Editing a minibinder against a histidine-containing phosphotransfer protein

The target is a histidine-containing phosphotransfer protein from Rosales.

Target sequence: MGSNPLRQQVASMRQSLFDEEILDKQFMQMEQLEDVDNPNFAEEVMTLYFRDSTKLIATVEQALEKPPYDVNKLDKSLHQLKGSSASVGANKVWIETNQMRESLKAGDLERTKAQLQQIKLAHETLRGKVEPYFHLLRQVGPPEIAQRPK

Starting minibinder: MFEKLLKMVLEARNDKEVEDAVQEILREVGDPEIVFLIVEGVINDPSVPKKDKRTLFKSQYFLFIN

In silico complex, binder last:
């Protein structure tokens, strides 16, 4: 009884992540790998992703602070951000990273710097929605308890 | 060669050992897209235990980060 409104909130939060295209189907693949031996695998991988993506964004930001700009280093870091975002289903970050890579290839420095701000916004939005979702998900309890509510 | 390196990923005890195994596989194969496709094929095999699929999924993740 006490978990019924919480289960509804968890389900609604999860649905909004997909409806807003913040997460994509690759996130569902991580969820499919959860079981009784590792019930929080998606959260585990997302924690690695936030650790690594935060470092990558900081590296890109520092590389754009002043000339000369190391375009190869910038593109390498953006490639890593793109690939890791695709792996975990971080759809908005993936989109903005691709756009930044395009503006960097075009030599459009002003647009490249603006795209960095869009990556940061998408990343902050993802963290701000996903972390509360995982917190509430843990409060629902293990799947065996949820099988047949009484 | 692939079997040996794949076994090293599956025997990894922590994330660092997974990362080390991925680096060795990359050194031997040289093309991360080939490594990704092989691992994805194993992940999608219903006979593979979820424990092993989770380790392989993280190896794919570390493939991108390195």
């Amino acid at each position: 009884m006490g978990s019924n409104p919480l289960r509804q909130q968890v389900a609604s939060m999860r649905q909004s992540l997909f409806d807003e295209e913040i997460l994509d189907k690759q996130f569902m693949q991580m969820e499919q790998l959860e079981d009784v031996d590792n019930p929080n695998f998606a959260e585990e991988v997302m924690t690695l992703y936030f650790r690594d993506s935060t470092k990558l964004i900081a590296t890109v930001e520092q590389a754009l602070e002043k000339p000369p700009y190391d375009v190869n280093k910038l593109d390498k870091s953006l490639h890593q951000l793109k690939g890791s975002s695709a792996s975990v289903g971080a759809n908005k970050v993936w989109i903005e990273t691709n756009q930044m890579r395009e503006s960097l290839k075009a030599g459009d420095l002003e647009r490249t710097k603006a795209q960095l701000q869009q990556i940061k916004l998408a990343h902050e939005t993802l963290r701000g929605k996903v972390e509360p979702y995982f917190h509430l998900l843990r409060q629902v309890g293990p799947p065996e308890i949820a099988q047949r509510p009484k | 060669m692939f079997e040996k390196l794949l076994k090293m990923v599956l025997e990894a005890r922590n994330d660092k050992e997974v990362e080390d195994a991925v680096q060795e596989i990359l050194r031997e194969v040289g093309d991360p897209e080939i490594v990704f496709l092989i691992v994805e094929g194993v992940i999608n095999d219903p006979s593979v235990p979820k424990k092993d699929k989770r380790t392989l999924f993280k190896s794919q993740y570390f493939l991108f980060i390195n």

The structures here are modeled, so read every effect on binding as a prediction rather than a measurement.

What does p.Arg54Glu/p.Tyr61Ala do to the starting binder?

Result: The mutant is predicted to bind far more weakly. In the binder's fourth helix, Arg54 forms a salt bridge with target Asp35 and a hydrogen bond to the Leu33 backbone. Glutamate loses both and brings like charges together. Tyr61 lies against target Leu48, Tyr49, Ser84 and Val88 and hydrogen-bonds to Asp52, whereas alanine offers only a backbone bond to Ser87. Either edit could be costly.

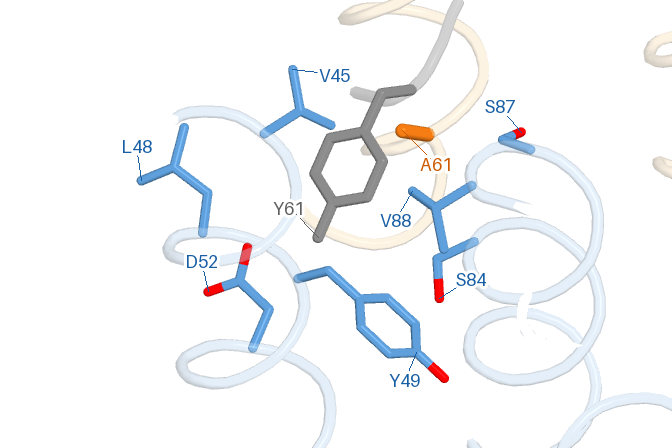
The p.Tyr61Ala edit near target Leu48, Tyr49, Asp52 and Val88, with the old side chain gray, the new one orange and target residues blue. Here and below, any dashes link polar atoms that lie close in one sampled model; the text follows the consensus of the predictions, so the two can differ.

What about p.Arg54His alone?

Result: Predicted affinity is essentially unchanged. Histidine gives up the salt bridge but still bonds to the target's Leu33 backbone and touches Leu33, Asn38 and Phe41. The bridge may be dispensable, although new contacts from binder Glu33 to target His79 and Lys82 could be compensating. The starting design remains the current lead.

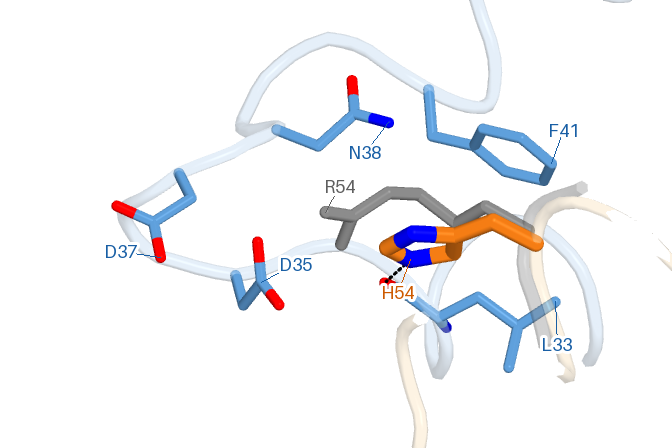
The p.Arg54His edit beside target Leu33, Asp35, Asn38 and Phe41.

How does p.Lys53Tyr/p.Tyr61Gln fare?

Result: By the model, this mutant is much less likely to bind. Binder Lys53 originally rests against target Leu33, and Tyr61 fills the site around Leu48 and Val88. The mutant cannot be placed reliably on the target, so its contacts are unknown. Losing the aromatic ring at 61 is a plausible cause, but the edits are not separated.

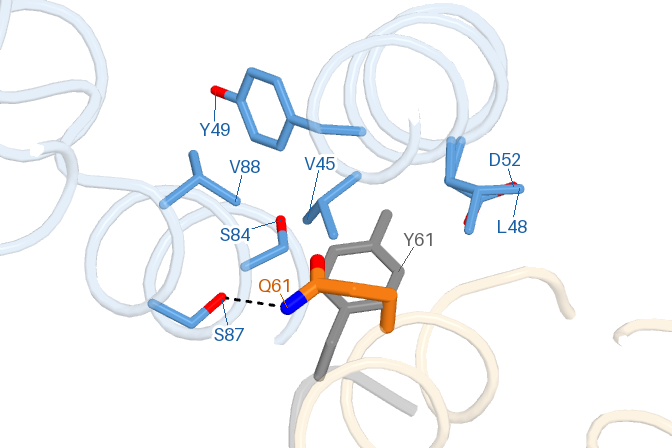
The p.Tyr61Gln edit with target Leu48, Tyr49, Asp52 and Val88.

Does p.Val18Ile, in the binder's second helix, make a difference?

Result: The edit is expected to enhance affinity, and the mutant becomes the current lead. Neither side chain makes lasting contact with the target, so the interface does not explain the gain. The extra carbon might improve packing within the binder.

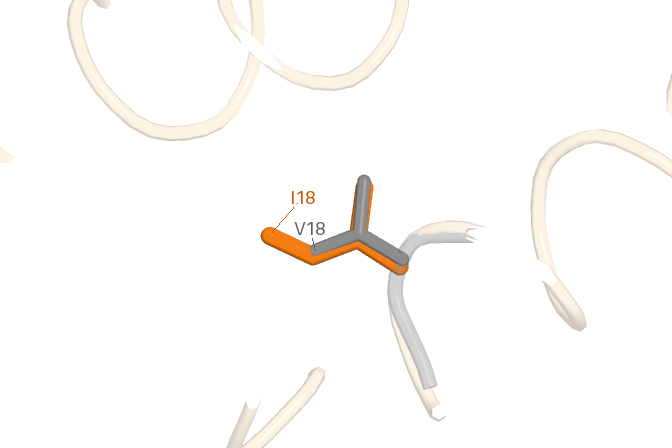
The p.Val18Ile edit, with no target residue near enough to draw.

What happens with p.Lys50His/p.Tyr61Val?

Result: A large reduction in affinity is expected. In the binder's fourth helix, Lys50 hydrogen-bonds to the backbone of target Gln32 and Glu34, and histidine does similar work with Gln32 and Leu33. Valine at 61 reaches only target Val88, giving up tyrosine's hydrogen bonds and its contact with Leu48, Tyr49 and Ser84. Position 61 is the stronger suspect, though again it does not change alone.

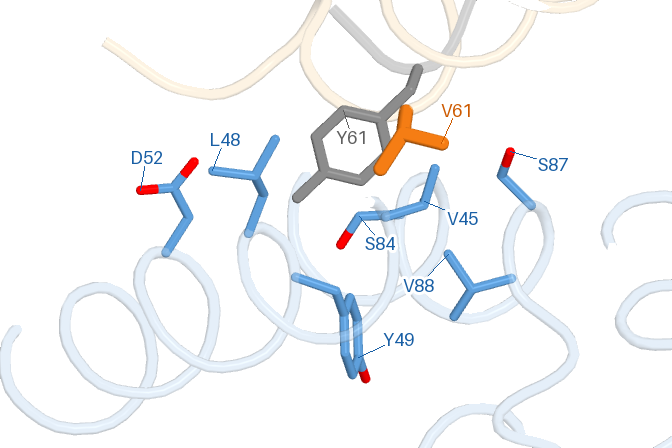
The p.Tyr61Val edit among target Leu48, Tyr49, Ser84 and Val88.

How does the current lead respond to p.Glu33Asp/p.Phe57Lys?

Result: This mutant is predicted to bind more tightly and takes over as the current lead. In the binder's third helix, Asp33 hydrogen-bonds to target His79, where glutamate had no stable partner. In the fourth, Phe57 lay against target Met30, Leu33, Phe41 and Val45. Lysine keeps Met30 and Phe41 while adding hydrogen bonds to Gln26, Gln29 and the Ser87 backbone. Binder Glu40 also engages both glutamines.

Lysine's greasy stem and charged tip seem suited to a spot where hydrophobic and polar surfaces meet, but the gain belongs to the pair of edits.

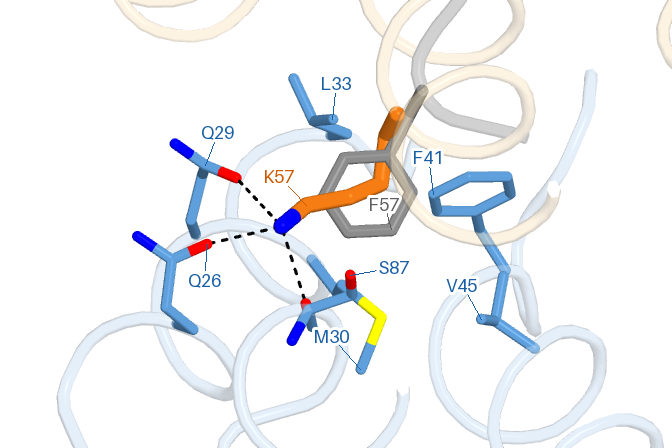
The p.Phe57Lys edit with target Gln26, Gln29, Met30, Phe41 and Ser87.

Does adding a positive charge with p.Ser47Lys matter?

Result: The model finds the mutant about as likely to bind as the current lead, which stays. This binder loop position has no consistent contact with the target as either serine or lysine.

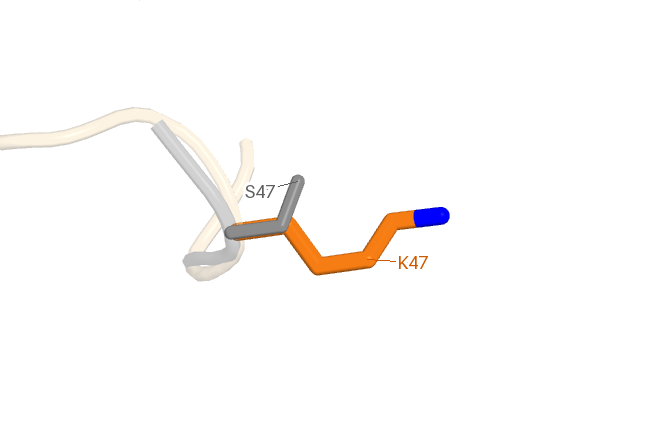
The p.Ser47Lys edit, with no target residue in drawing range.

What if p.Lys57Glu reverses the charge at binder position 57?

Result: The edit is expected to reduce affinity. Glutamate still bonds to target Gln26 and Gln29 and touches Met30 and Phe41, but the bond to the Ser87 backbone disappears. So do binder Glu40's bonds to the glutamines. A likely reading is that lysine can donate to a backbone carbonyl and sit comfortably near Glu40, while another acid can do neither.

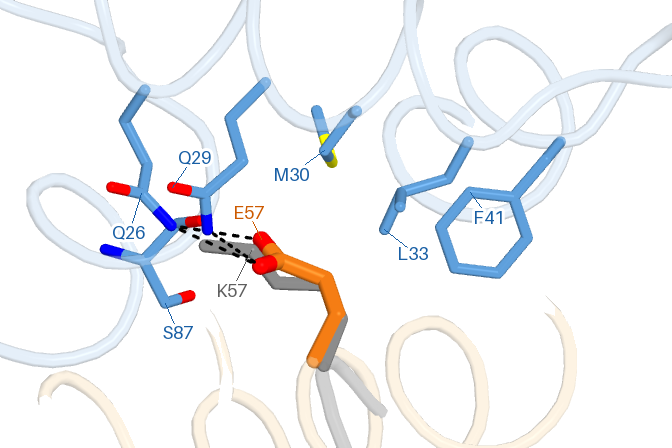
The p.Lys57Glu edit near target Gln26, Gln29, Met30, Phe41 and Ser87.

What comes of p.Asn44Leu/p.Phe62Tyr?

Result: Predicted binding holds level, and neither edit is kept. Binder position 44, in the third helix, only grazes target Gln29 before and after. Position 62, in the fourth, likewise just brushes Leu48. Such marginal contacts probably leave little to gain or lose.

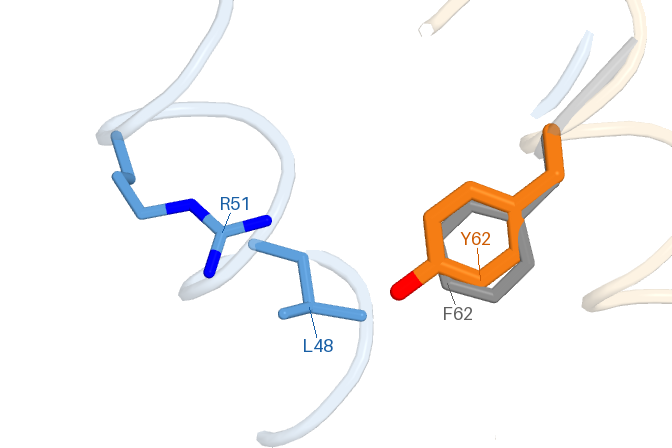
The p.Phe62Tyr edit beside target Leu48 and Arg51.

Is the binder sensitive to p.Pro49Thr?

Result: No real shift in affinity is expected, so proline stays. Threonine should loosen this loop just before the fourth helix, but neither residue holds a contact with the target.

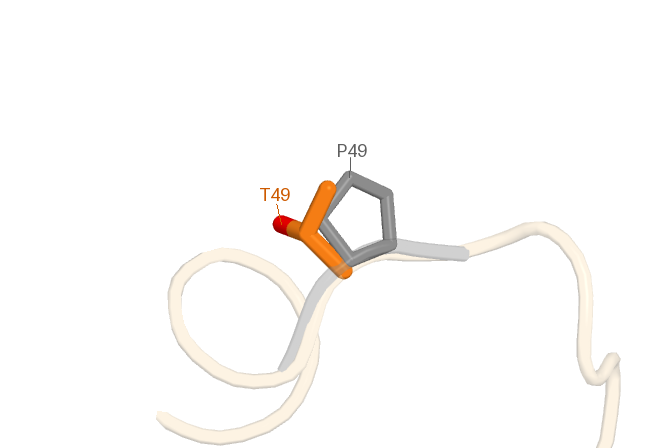
The p.Pro49Thr edit, with no target residue close enough to show.

What does an aromatic ring do in p.Arg54Tyr?

Result: The mutant is predicted to bind more weakly. Tyrosine still touches target Asn38 and Phe41, but loses the Asp35 salt bridge and all contact with Leu33, including the backbone hydrogen bond. Histidine kept that bond and was tolerated, while the mutant carrying glutamate lost it. This suggests that the hold on Leu33 matters more than the positive charge.

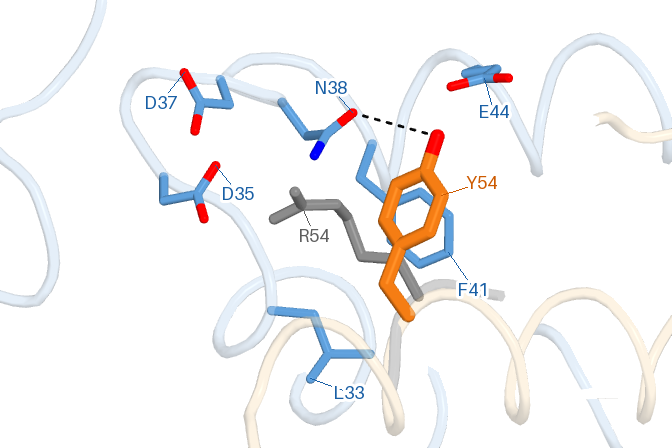
The p.Arg54Tyr edit with target Leu33, Asp35, Asn38 and Phe41.

What is the effect of p.Asp33Phe in the binder's third helix?

Result: Modeled affinity stays about the same, and aspartate is retained. Phenylalanine drops the hydrogen bond to target His79 and finds no steady replacement, while binder Asn66 gains a bond to target Gln80. The His79 bond therefore looks optional, which hints that Lys57 supplied more of the earlier paired gain.

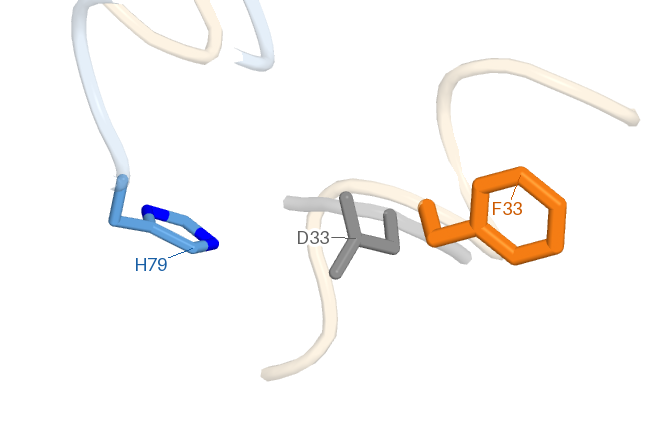
The p.Asp33Phe edit next to target His79.

How about a hydrophobic side chain, with p.Lys50Ile?

Result: The mutant is predicted to bind about as tightly as the current lead and is not adopted. Isoleucine cannot make lysine's hydrogen bonds to the target's Gln32 and Glu34 backbone, but it leans on Leu33 and Asp35. That tolerance adds to the suspicion that position 61 caused the loss with p.Lys50His/p.Tyr61Val.

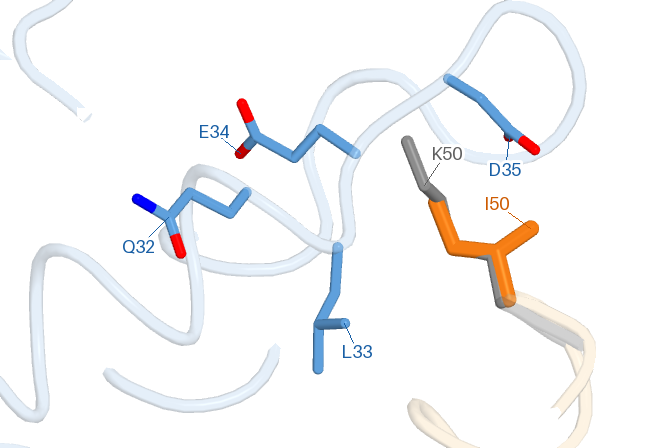
The p.Lys50Ile edit alongside target Gln32, Leu33, Glu34 and Asp35.

Does the hydroxyl added by p.Phe36Tyr count for anything?

Result: It leaves expected affinity roughly where it was, so phenylalanine remains. Both rings rest against target Ser87 from the binder's third helix, and tyrosine adds a hydrogen bond to Gln26. That bond may merely replace one with water.

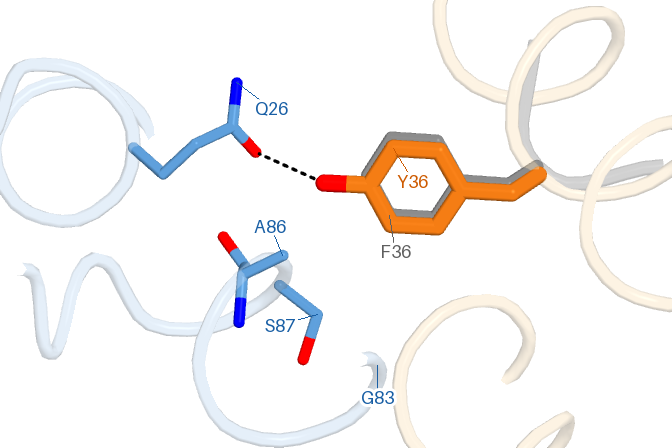
The p.Phe36Tyr edit with target Gln26, Ala86 and Ser87.

What follows when p.Glu40Asp/p.Phe64Ser shrinks two side chains?

Result: Binding becomes far less likely, by the model. Binder Glu40 hydrogen-bonds to target Gln26 and Gln29, but the shorter aspartate hardly reaches Gln29. Phe64, in the fourth helix, covers target Gln80 and Gly83 and bonds to Gln80 through its backbone. Serine keeps only the Gly83 contact. Since glycine has no side chain, it probably leaves a hollow that a ring fills well. Either loss, or both, could account for the drop.

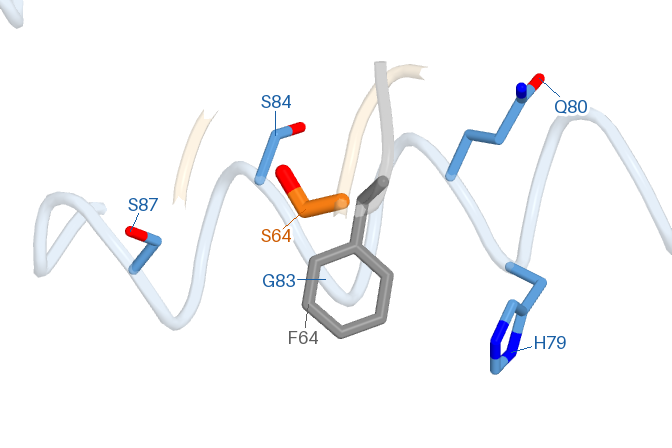
The p.Phe64Ser edit near target His79, Gln80, Gly83 and Ser84.

Where does p.Val42Ala/p.Asp52Ser leave the binder?

Result: The pair is expected to enhance affinity, making this mutant the current lead. Neither binder position, in the third and fourth helices respectively, has steady target contact before or after. Elsewhere, binder Phe36 now touches target Ala86, Phe62 settles against Leu48, and Gln60 hydrogen-bonds to Ser87. The edits may let the helices seat differently, but their separate roles are unknown.

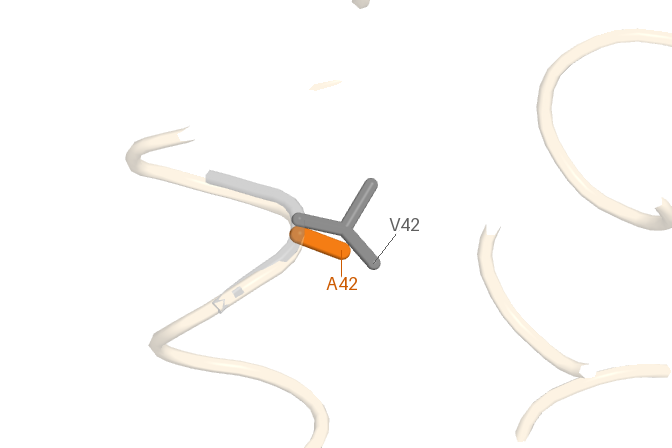
The p.Val42Ala edit, with no target residue near enough to appear.

The best design overall carries p.Val18Ile/p.Glu33Asp/p.Val42Ala/p.Asp52Ser/p.Phe57Lys. It is predicted to bind far more tightly than the start, with a confidently modeled interface.

Final sequence: MFEKLLKMVLEARNDKEIEDAVQEILREVGDPDIVFLIVEGAINDPSVPKKSKRTLKKSQYFLFIN

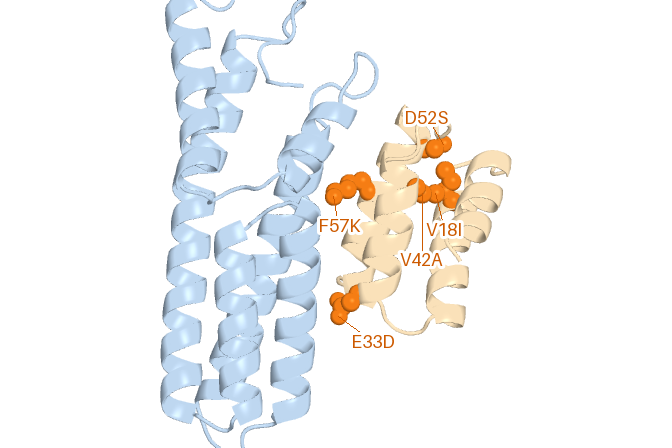
The final complex, with the target pale blue, the binder pale orange and side chains that differ from the start shown as orange spheres.

So what does this target want? The predictions favor an interface carried by the binder's fourth helix, with help from the third. Position 61 appears to need tyrosine's combination of a ring against target Leu48, Tyr49 and Val88 and a hydrogen bond to Asp52. Every mutant replacing it fares far worse, though each has a second edit. Position 57 suits lysine, which spans target Met30 and Phe41 and reaches Gln26, Gln29 and Ser87. Position 54 suits arginine or histidine, both able to bond to the target's Leu33 backbone.

The predictions also favor keeping the reach of binder Glu40 toward the target's glutamines and the bulk of Phe64 over its Gly83. They argue against glutamate at 57, tyrosine at 54, and probably an acid at 54 facing target Asp35. Binder positions 33, 36, 44, 47, 49, 50 and 62 tolerate the alternatives seen in the neutral mutants. Residues without direct contact deserve attention too, since Ile18 and the Ala42/Ser52 pair each improve predicted binding.